# A minibinder against a bacterial DUF3795 domain-containing protein

The starting design is a 66-residue helical minibinder that sits against a mostly helical, arginine-rich face of a bacterial DUF3795 domain-containing protein. Every complex here is modelled, and every binding outcome is predicted rather than measured.

Target: MDTKSTITPKLIAPCGMNCGLCFHHLKDKDKCPGCLSGRMVNKRCLNCAIKLCKERKGDYCFDCDKFPCDRINHIDTRYKKRYGMSMLENLEIIKNKGMDYFLKQQKQKYVTSEGTYCVHDKKRY

Starting binder: QTPAERAVIRFVELLLREYTIPEAEAVLDGGLYDLITAYAARLGITRQEFDDVADAYIDEVRRRRQ

On binder helix 2, E23, E25 and D29 form salt bridges with target R44, R82 and R78, respectively, and the following loop's G30 makes a backbone-to-backbone hydrogen bond with target A49. Helix 3 lays Y33 against target R71 and H74, while D34 pairs with that arginine. From helix 4, R47 and D51 hydrogen-bond to target H74, and D52, D55 and D59 meet the target's R78, K81 and R82 cluster.

## P22D

For the P22D mutant, predicted affinity rises sharply over the starting design. The proline only grazes target H24, whereas the aspartate hydrogen-bonds to it, salt-bridges target R44 and packs against both. Binder D29 also trades its hydrogen bond to target Y79 for a bridge to R44. A short acid apparently suits this basic corner, and the mutant becomes the parent.

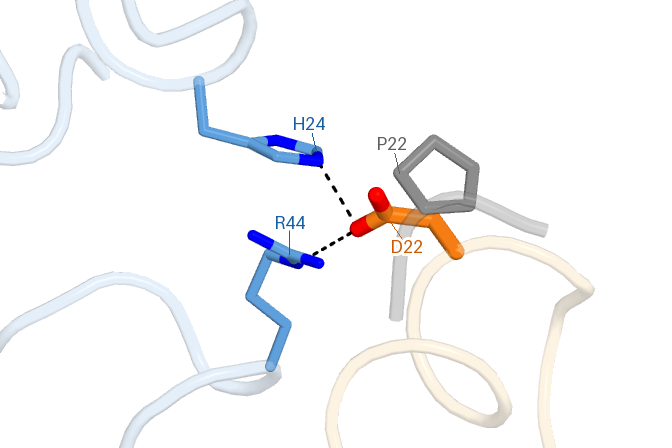
P22D beside target H24 and R44, with the old side chain gray, the new one orange and target residues blue. Dashes in these pictures mark polar contacts in a single prediction; the text follows the consensus of the predictions, so the two can differ.

## D29E

The binder carrying D29E underperforms the parent in predicted binding. Glutamate keeps the bridges to target R44 and R78, but its packing moves from target I75 to R78 and Y79. With charge unchanged, the extra length probably fits less well.

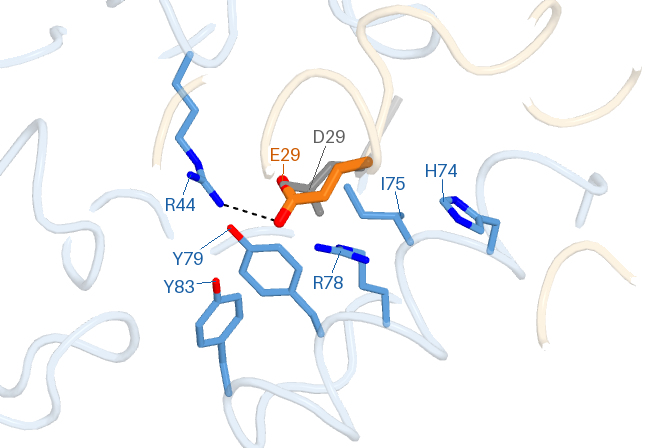
D29E with target R44, I75, R78 and Y79.

## G31Y

Against the parent, G31Y lowers predicted affinity. The loop glycine brushes target N47 and C48, while tyrosine packs against N47 and hydrogen-bonds to it. However, binder D29 leaves target I75 and binder D51 loses its bond to target H74, suggesting that the ring disturbs the wider fit.

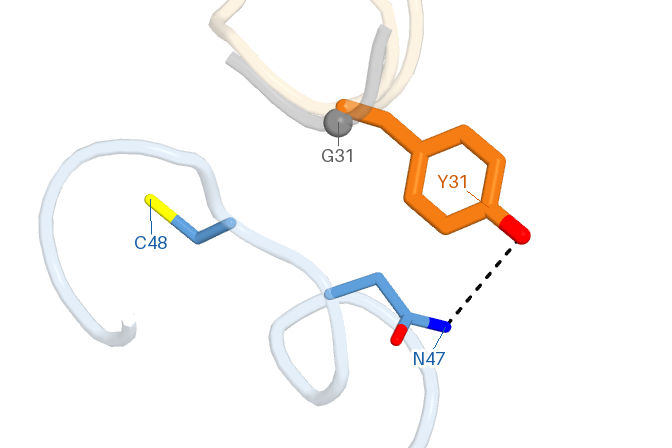
G31Y beside target N47 and C48.

## R47Y

R47Y seems to hurt predicted binding badly. The helix 4 arginine lies against target H74 and hydrogen-bonds to it, but the mutant cannot be placed reliably. A rigid ring may be unable to reproduce arginine's flexible reach.

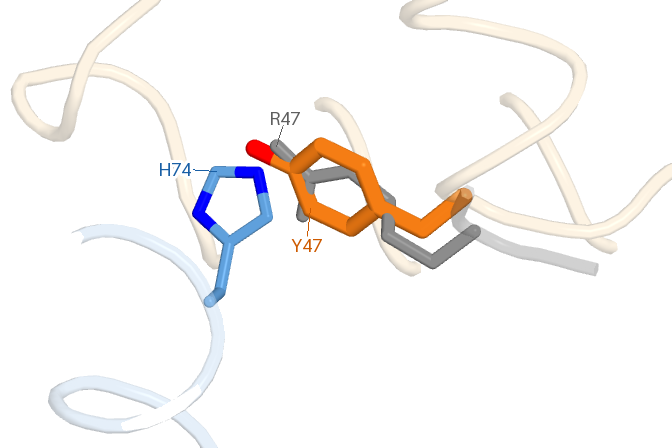
R47Y with target H74.

## D22E/D52G/D55E

For D22E/D52G/D55E, computed affinity falls below the parent's. Binder E22 retains the polar bonds to target H24 and R44 but loses the packing. Glycine at 52 gives up the bridge to target K81, and binder E55 bridges target R78 and K81 instead of R78 and R82. Binder D51 also releases target H74. No single mutation can be blamed.

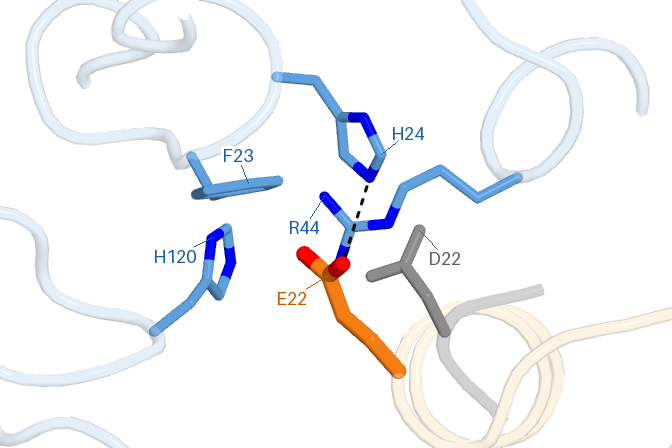
D22E among target F23, H24, R44 and H120.

## L28Q

Carrying L28Q, the binder is predicted to fall far short of the parent. The helix 2 leucine rests against target R78 and has a backbone hydrogen bond with target H74. Glutamine yields no trustworthy pose, perhaps because an amide is a poorer partner for arginine's aliphatic stem.

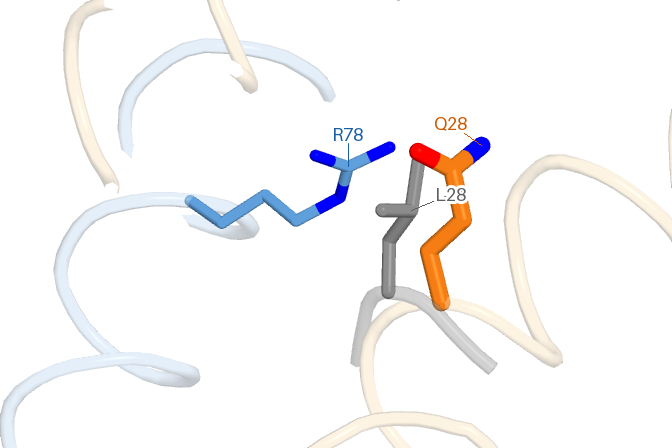
L28Q next to target R78.

## D22R

Relative to the parent, D22R reduces modelled affinity. Arginine abandons target H24 and R44 to lie against target F23 and H120, and binder D29 loses its R44 bridge too. Charge repulsion is the likely cause.

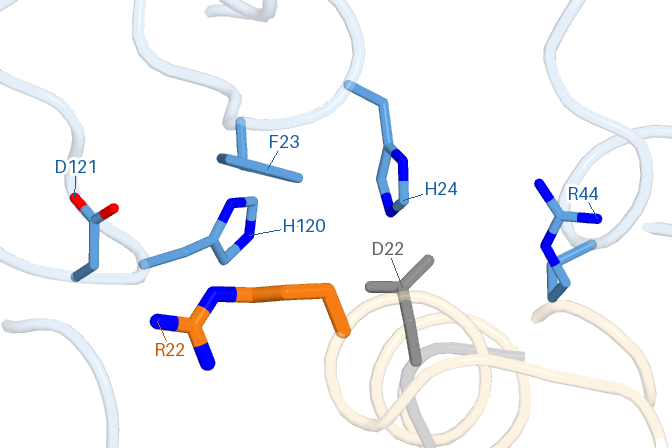
D22R with target F23, H24, R44 and H120.

## D55Y

D55Y seems to make little difference to predicted binding, so the parent stays. The bridges to target R78 and R82 give way to packing against R78 and a hydrogen bond to target H74. Binder E25 picks up an R78 bridge, while binder D29 and R47 shed contacts. Gains and losses plausibly cancel.

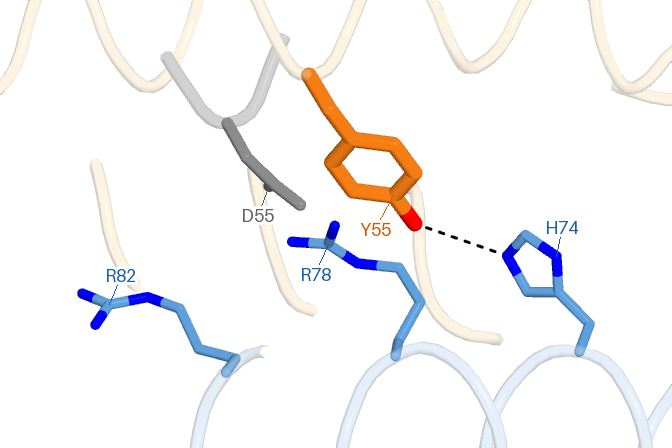
D55Y among target H74, R78 and R82.

## D34K/Q48N/D59L

For D34K/Q48N/D59L, predicted affinity drops steeply, and no dependable complex emerges. In the parent, D34 and D59 bridge target R71 and R82, while Q48 only skims target T77 and K81. Removing both acids and adding a lysine probably spoils the charge match, though the effects cannot be separated.

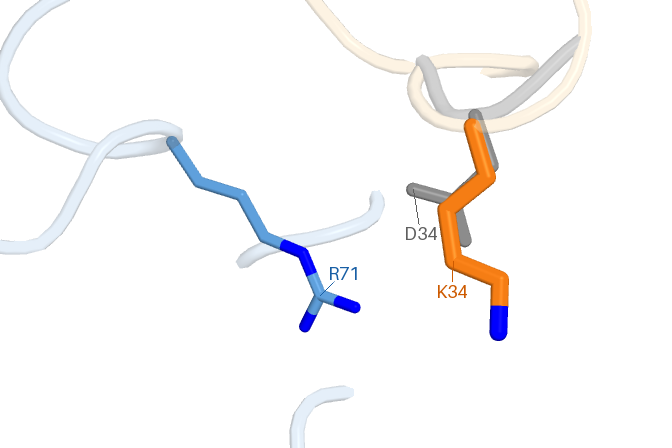
D34K with target R71.

## R47S/D51Y/D55E

The R47S/D51Y/D55E mutant is expected to bind far more weakly than the parent. Serine makes no lasting target contact, and tyrosine replaces a hydrogen bond to target H74 with packing. Glutamate keeps the bridges to target R78 and R82 and adds K81, so the lost H74 hydrogen bonds are the likelier explanation.

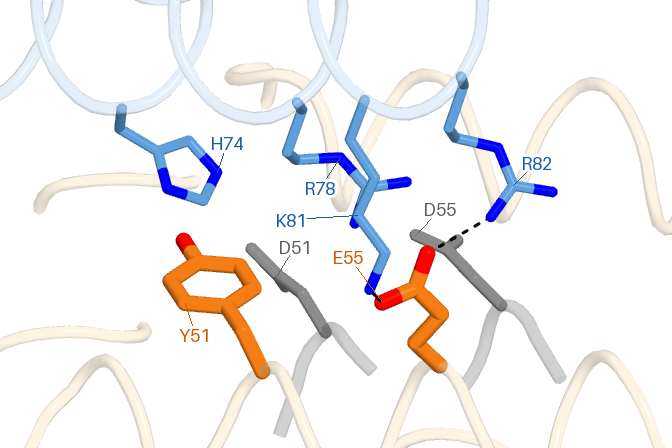
D55E and D51Y with target H74, R78, K81 and R82.

## E25W/D29W/G30L

With the parent as baseline, E25W/D29W/G30L greatly lowers predicted affinity and leaves the pose uncertain. It removes acids that bridge target R82, R44 and R78, along with the glycine bonded to target A49. Both lost charge and added bulk could contribute.

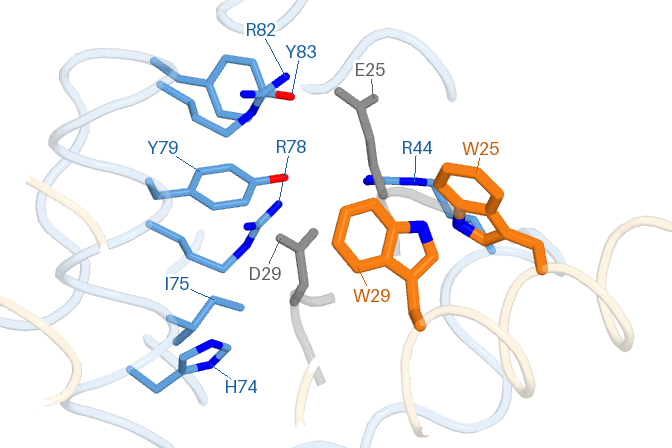
D29W and E25W laid onto the parent's pose, with target R44, R78, Y79 and R82.

## A26L/D34L/D59A

A26L/D34L/D59A appears very damaging to predicted binding, with no convincing placement on the target. The parent's A26 sits against target R44, where leucine may be too large. The acids that pair with target R71 and R82 are also gone again, which could matter as much.

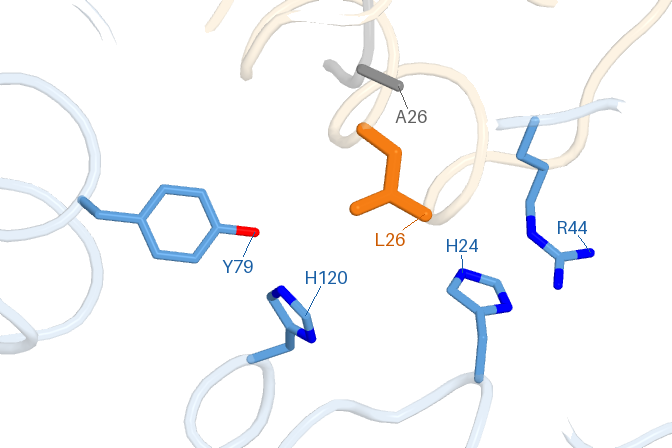
A26L among target H24, R44, Y79 and H120.

## G31D

For G31D, computed affinity declines from the parent's. Aspartate packs against target N47 and hydrogen-bonds to the target C48 backbone, where glycine hardly makes contact. These contacts do not explain the loss, but since tyrosine also hurts, the loop may need glycine's backbone freedom.

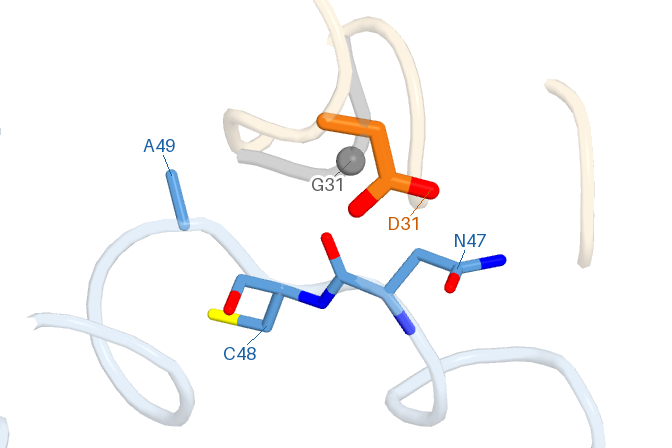
G31D beside target N47, C48 and A49.

## D22A/D29E/R47G

With D22A/D29E/R47G, the binder trails the parent by a wide margin in predicted binding. Alanine leaves target H24 and R44 for F23, glutamate loses the R44 bridge while bonding to target Y79, and glycine scarcely reaches target H74. The pose shifts and binder G30 parts from target A49, presumably because several anchors weaken together.

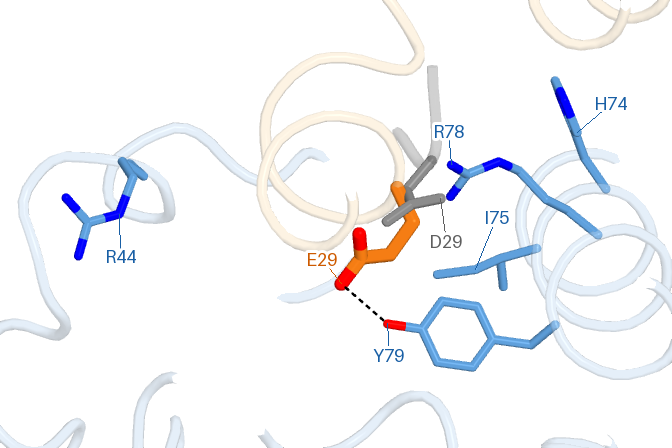
D29E with target R44, H74, I75, R78 and Y79.

## A26G/Y33H/R62K

Against the parent, A26G/Y33H/R62K raises predicted affinity substantially. Histidine keeps tyrosine's packing against target R71 and H74, and adds packing and a hydrogen bond with target D70. Glycine largely withdraws from target R44, while binder E25 now packs there and also bridges target R78. Lysine, like the arginine before it, remains near the positive target R82. The D70 contact and extra room around R44 are both plausible causes, though neither is isolated. This mutant becomes the parent.

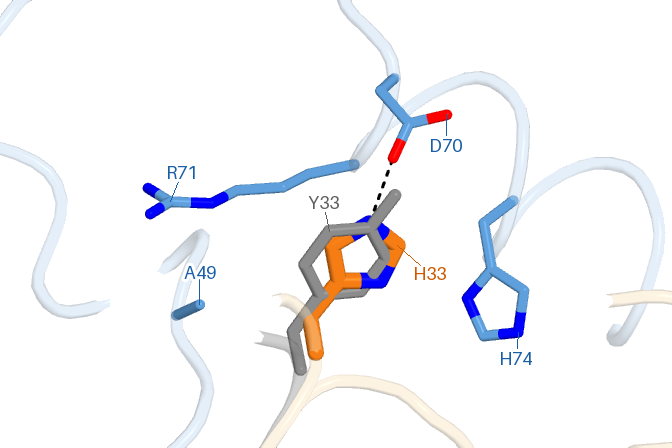
Y33H among target A49, D70, R71 and H74.

## E23Q

E23Q seems to leave predicted binding about level and is not kept. In this parent, E23 packs against target K43 without a salt bridge, and glutamine does the same, so the charge looks dispensable.

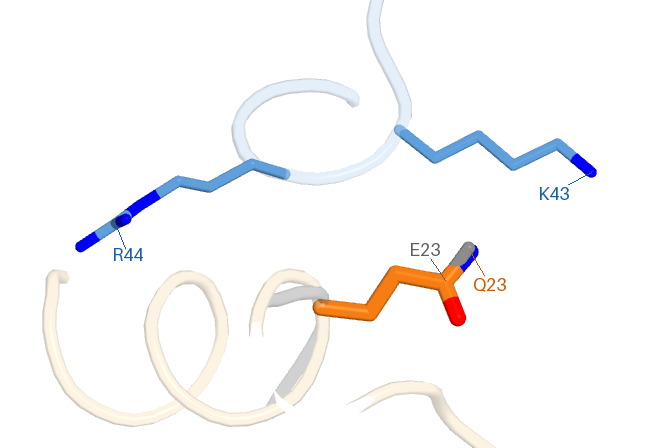
E23Q beside target K43 and R44.

## L28Y/T37K/D51Q

For L28Y/T37K/D51Q, modelled affinity falls relative to the parent. Tyrosine preserves leucine's contacts, and lysine on helix 3 turns a glancing contact with target D70 into a salt bridge. But glutamine swaps the target H74 hydrogen bond for packing against H74 and R78, and binder D22 loses its packing and its bridge to target R44. Those losses may outweigh the gains.

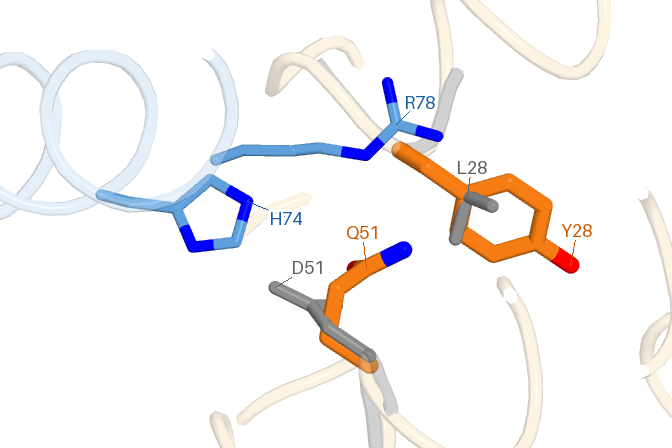
L28Y and D51Q with target H74 and R78.

## R47T

The binder carrying R47T underperforms the parent in predicted binding. Threonine still touches target H74 but makes no hydrogen bond. Binder D29 also loses its backbone bond with that histidine, and binder E25 rearranges its contacts. Packing alone seems insufficient here.

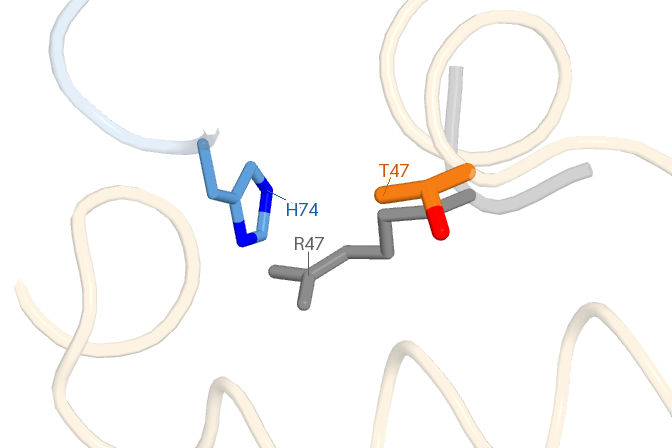
R47T next to target H74.

## P22D/A26G/Y33H/R62K

The best design overall carries P22D/A26G/Y33H/R62K. It is predicted to bind far better than the start, with a confidently modelled interface.

Final binder: QTPAERAVIRFVELLLREYTIDEAEGVLDGGLHDLITAYAARLGITRQEFDDVADAYIDEVKRRRQ

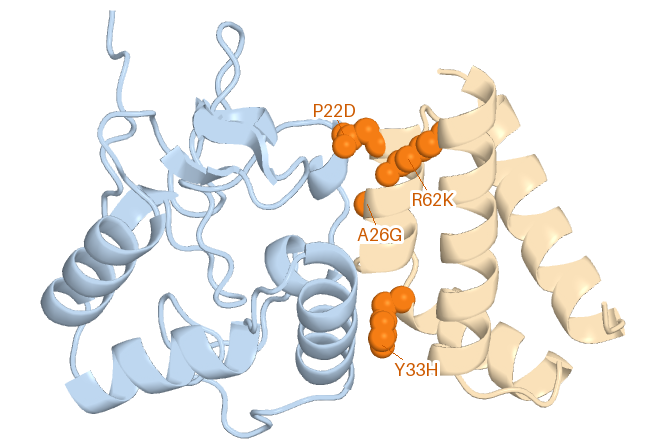
The final complex, with the target pale blue, the binder pale orange and side chains that differ from the start as orange spheres.

The predictions favor an acidic binder with closely fitted side chains. Aspartate is preferred at binder positions 22 and 29, facing target R44, while binder E25, D34, D52 and D59 pair with the other basic residues, though these were changed only in combinations. Around target H74, the favored binder residues are hydrogen-bonding R47 and D51, plus H33, which also reaches target D70. The best design also keeps nonpolar L28 against target R78, a small residue at 26, and glycines at 30 and 31.

Binder position 23 tolerates glutamine, and 55 tolerates tyrosine. The models argue against a positive charge at 22, a longer acid at 29, glutamine at 28, larger residues in the glycine loop, replacing binder R47, or stripping several acids at once.